Substitutions in a minibinder against ribosome-binding factor A

The target was ribosome-binding factor A from an unclassified Picosynechococcus.

Target sequence: MANSRRVSKVSSLIKREVSLMLMQDIKDDRVGAGMVSITEVEVSGDLQHAKIFVSIYGSEEARAETMEGLRASQGFVRRTLGQRIRLRRSPEVLFIEDRSLEEGDRMIHLINQLEIKDPEELEAQESEEMV

Starting binder: HKHSKKRTRKERFFSLYEFIQRYQAHKNYYQKLQKALKEAKAYIKKEKKKGDDEKVPKMIKIAKKLLKLIKKARKILKNIIDDYIDFIKKQQ

All structures and binding changes were computational predictions rather than measurements.

1. Judged against the starting design, R22V+A25M conferred essentially no change in predicted binding. Binder V22 only grazed target M35 and S37, as the arginine had, and M25 rested on target Y57 like the alanine before it. The longer side chain found no new partner, and the starting sequence remained the working design.

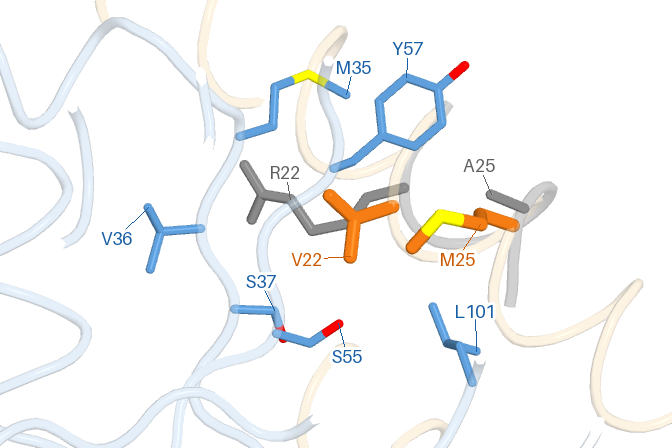
R22V+A25M near target M35, S37 and Y57, with old side chains in gray, new ones in orange and target residues in blue. Dashes in these pictures mark polar contacts in a single prediction; the text goes by what most predictions agree on, which may be fewer bonds.

2. R7K+F13L was predicted to leave the binder sticking about as tightly as before. Neither position 7, in a loop, nor position 13, in helix 1, made steady target contact before or after, which probably explained the indifference. Neither substitution was kept.

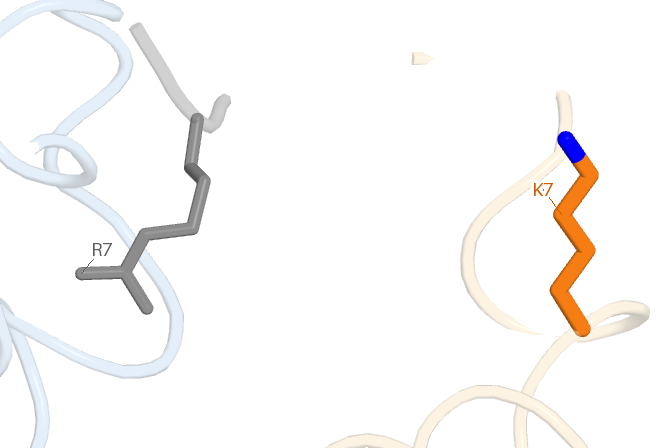
R7K, with the old binder laid onto the new pose and no target residue near enough to draw.

3. K65E+K72G made the binder far inferior to the working design in modelled binding. The two helix 3 lysines had formed salt bridges with target E103 and D98, respectively. The variant could not be placed reliably on the target, so its contacts were unknown. Charge repulsion from glutamate, lost salt bridges and a helix loosened by glycine were all plausible causes.

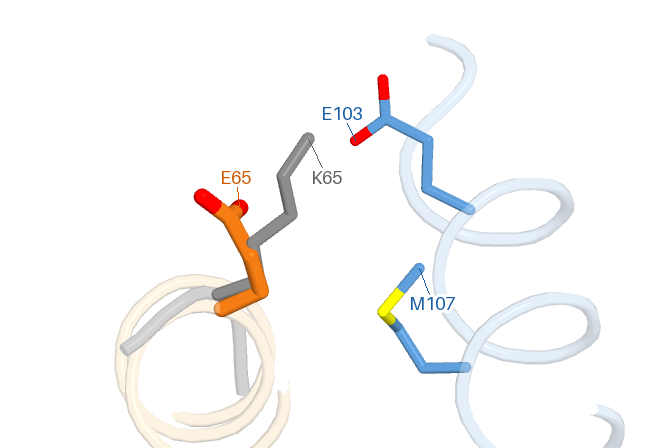
K65E beside target E103 and M107.

4. Relative to the working design, K6D+Y29D greatly diminished predicted binding. Binder position 6 had no steady contact either way. Y29, in helix 2, had lain against target L101 and G104 and hydrogen-bonded to the S100 backbone. Aspartate kept only L101 of these and bonded to target Y57. A small charged group was probably a poor replacement for a ring on this largely nonpolar patch.

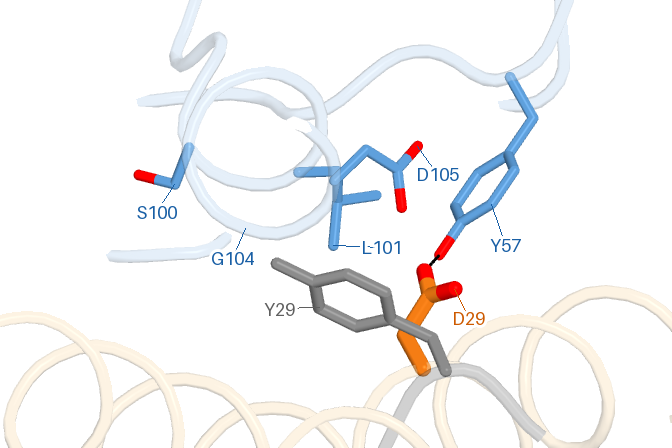
Y29D among target Y57, S100, L101 and G104.

5. Y29F+I76T made the binder stick more tightly in the model. F29 gave up the hydroxyl's hydrogen bond but packed against target S100, L101 and G104, suggesting that the ring was what this patch needed. T76 sat on target T39 as isoleucine had, while binder K72 traded packing on target D98 for a hydrogen bond to S100. Both substitutions entered the working design.

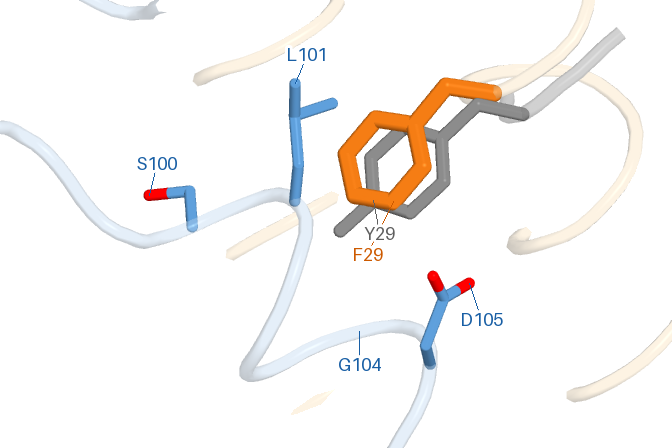
Y29F with target S100, L101, G104 and D105.

6. For binding the target, K55M+D83A was computed to be inferior to the working design. M55 still touched target L114 but lacked the lysine's hydrogen bond to its backbone. A83 lost the aspartate's salt bridge to target K15 and hydrogen bond to S19. Both substitutions removed polar contacts from helix 3, and either could have been responsible.

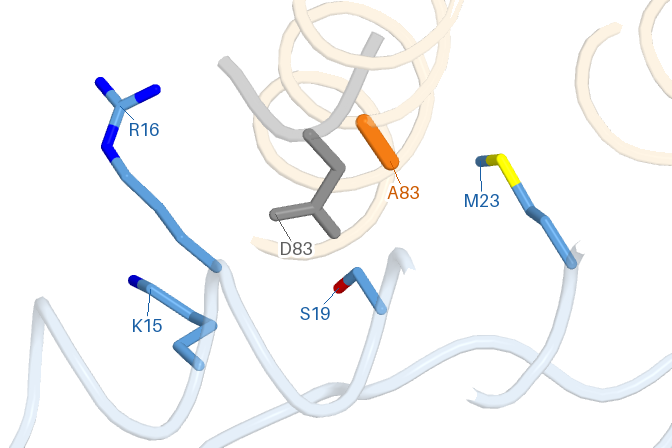
D83A near target K15, R16, S19 and M23.

7. Compared with the working design, R22S+K55F conferred much weaker predicted binding. Binder R22 had by then come to lie on target M35 and bond to the V36 backbone, whereas serine scarcely reached that strand. F55 kept contact with target L114 without the backbone bond. Binder F19, Y43 and K58 also lost packing, so the damage may have been widely spread.

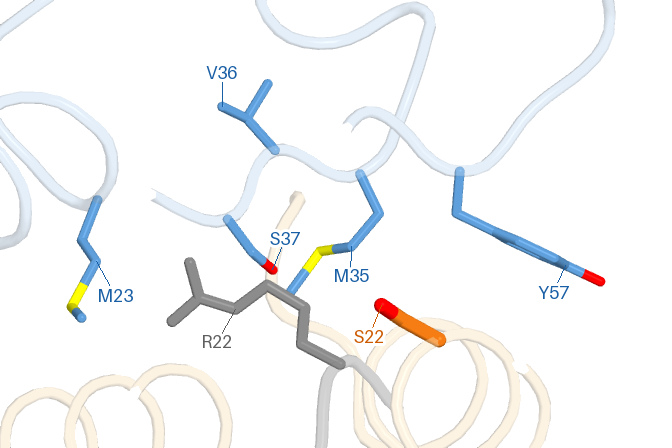
R22S beside target M35, V36 and S37.

8. With E18D+T76I, the binder was expected to hold on much as before. D18 just brushed target M35, and the restored I76 met target T39 as threonine had. This hinted that Y29F had driven the gain in variant 5, although the reversal was not tested alone. Binder K55 lost its backbone bond here without evident cost. The working design kept E18 and T76.

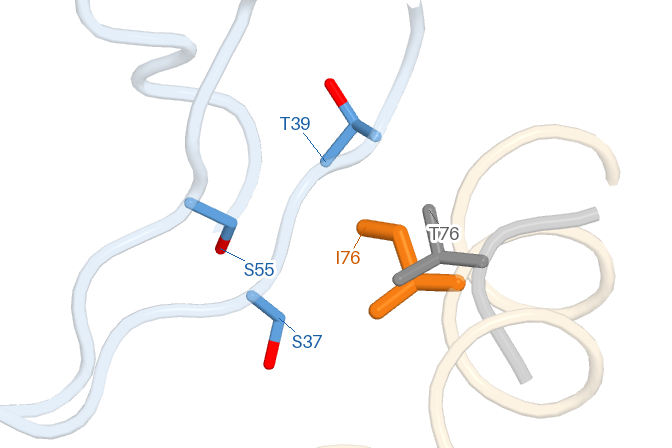
T76I with target S37, T39 and S55.

9. R22L+Y43K left the binder inferior to the working design in predicted binding. L22 still covered target M35 but could not hydrogen-bond to V36. Binder Y43 had rested on target E115, whereas K43 packed on target I111 and bonded to its backbone. The binder also shifted on the target, which made the cost hard to assign.

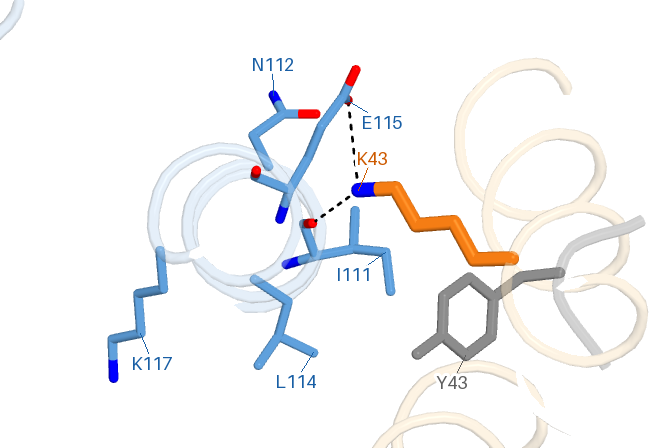
Y43K near target I111, L114 and E115.

10. Against the working design, E18H+Q91M diminished computed binding. Binder position 18 had no steady contact in either form, and M91 lost the glutamine's faint touch on target Q24. The K55 backbone bond disappeared too, but that had been tolerated in variant 8. The contacts did not explain this result.

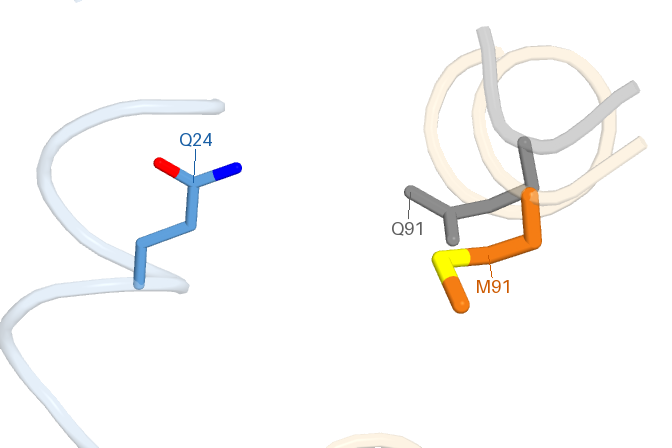
Q91M and target Q24.

11. A36V+K90Y was predicted to make the binder stick far less tightly. V36 pressed on target I108 and I111, which alanine had hardly reached. Y90 kept target L20, added Q24 and removed a positive charge near target R84. These looked like local gains, but the pose moved and binder L33 and Y43 lost their earlier partners. Extra bulk at either site may have unseated the helices.

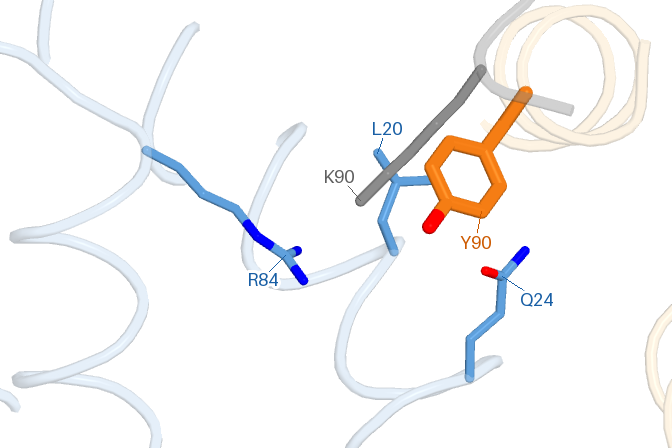
K90Y among target L20, Q24 and R84.

12. In modelled binding, K55M+Q91N fell below the working design. M55 again touched target L114 without bonding to its backbone, while N91 gained a hydrogen bond to target Q24. Elsewhere, binder K32 lost target D105 and I108, and Y43 lost target E115. These losses along one target helix probably outweighed the new bond.

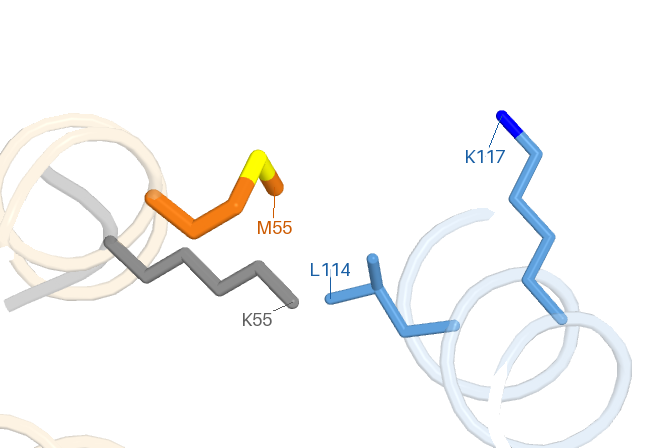
K55M beside target L114 and K117.

13. Judged against the working design, T76N+D83Y sharply reduced predicted binding. N76 stayed on target T39. Y83 lay against target K15, R16 and S19 but made neither the salt bridge nor the hydrogen bond of aspartate. Together with variant 6, this suggested that the basic patch preferred a carboxylate, though neither variant isolated position 83.

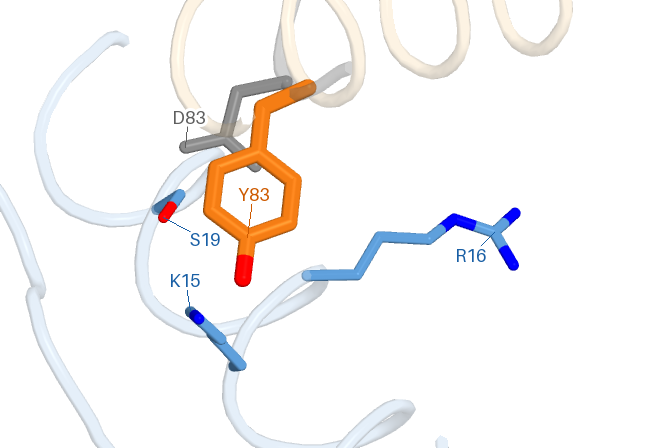
D83Y with target K15, R16 and S19.

14. H26W+K65T tightened the binder's predicted hold on the target. H26 had only skimmed target S37 and S55. The larger tryptophan packed against both, reached target T39 and L101, and hydrogen-bonded to S37, apparently filling unused space over the strands. T65 kept the packing on target E103 and M107 without the salt bridge, which was therefore dispensable in this pairing. Both substitutions were carried forward.

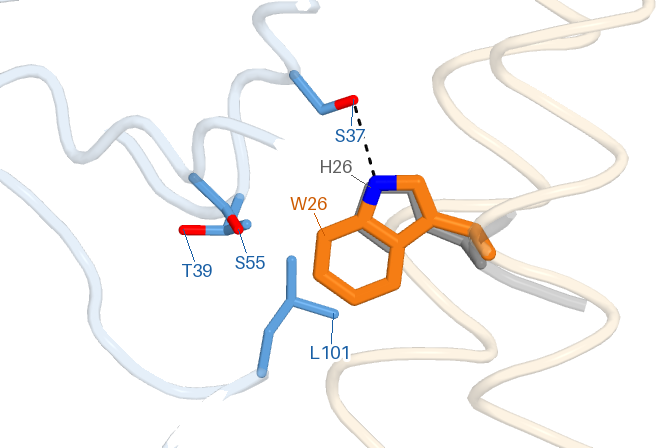
H26W among target S37, T39, S55 and L101.

15. E18Y+K46R put the binder on par with the new working design in computed binding. Unlike glutamate, Y18 reached target M35 and bonded to the V36 backbone, while binder position 46 still made no steady contact. The added contacts brought no evident benefit, and the pair was set aside.

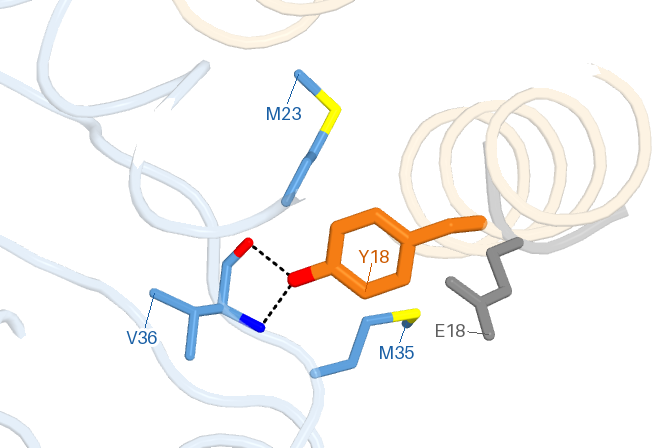
E18Y near target M23, M35 and V36.

16. Set against the working design, E18Y+F19Y conferred no appreciable change in predicted binding. Both tyrosines settled on target M23, whereas neither original residue had a steady contact in the working design. Y18 had thus found different partners in two variants, suggesting that it had no well-defined site. Neither substitution was retained.

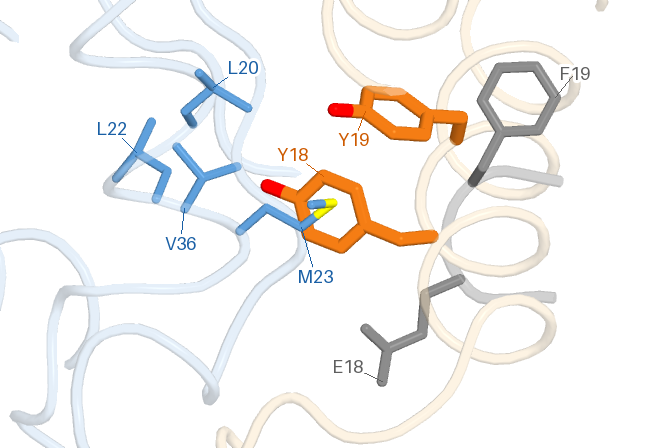
E18Y+F19Y with target L20, L22, M23 and V36.

17. F14H+F29V made the binder stick less tightly in the model. Binder position 14 had no steady target contact before or after. V29 kept target L101 but no longer reached S100 or G104. As with aspartate in variant 4, a smaller side chain covered less of the patch, so hydrophobicity alone seemed insufficient there.

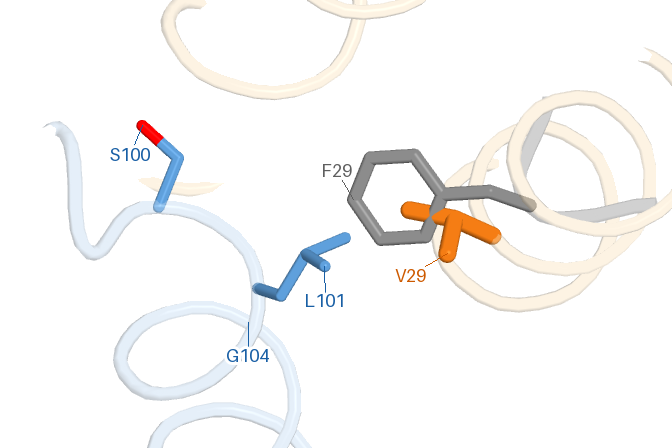
F29V beside target S100, L101 and G104.

18. In predicted binding, K50R+N79H was about level with the working design. Neither residue at binder position 50 engaged the target steadily, and H79 leaned on target K15 as asparagine had. The substitutions added no new contact and were not adopted.

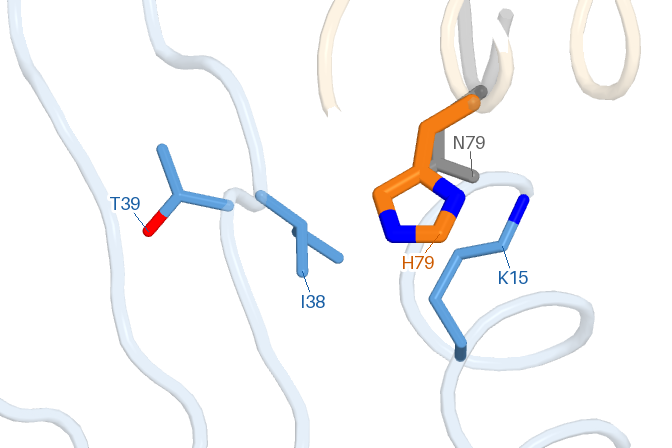
N79H near target K15, I38 and T39.

The best design overall was variant 14, carrying H26W+Y29F+K65T+I76T, and its predicted binding was far better than that of the starting binder.

Final binder: HKHSKKRTRKERFFSLYEFIQRYQAWKNFYQKLQKALKEAKAYIKKEKKKGDDEKVPKMIKIAKTLLKLIKKARKTLKNIIDDYIDFIKKQQ

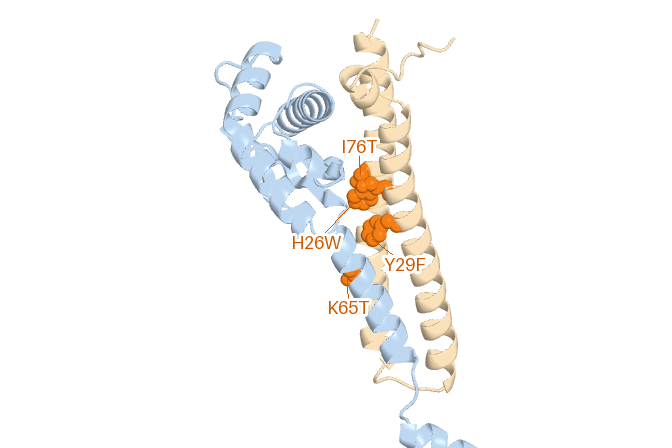
The final complex, with the target in pale blue, the binder in pale orange and side chains that differ from the start as orange spheres.

The predictions favored two aromatic residues on binder helix 2: tryptophan at 26, spanning target S37, T39, S55 and L101, and phenylalanine at 29, over target S100, L101 and G104. Each arrived with a second substitution, so their individual roles were inferred. In the confidently modelled final interface, nonpolar binder M59, I62 and L66, which were never varied, covered the target helix from M107 to L114. Charged binder residues met opposite charges, K32 with target D105, K72 with D98, D83 with K15 and D86 with R16, while the long R22 and K55 side chains reached the target backbone.

The predictions disfavored small residues at binder position 29, hydrophobic ones at 55, and pairs that removed D83 or K72 or enlarged positions 36 and 90 together. Position 76 accepted threonine or isoleucine, and position 65 accepted threonine, whereas glutamate beside target E103 appeared best avoided. Extra contacts from positions 18 and 19 brought no predicted gain.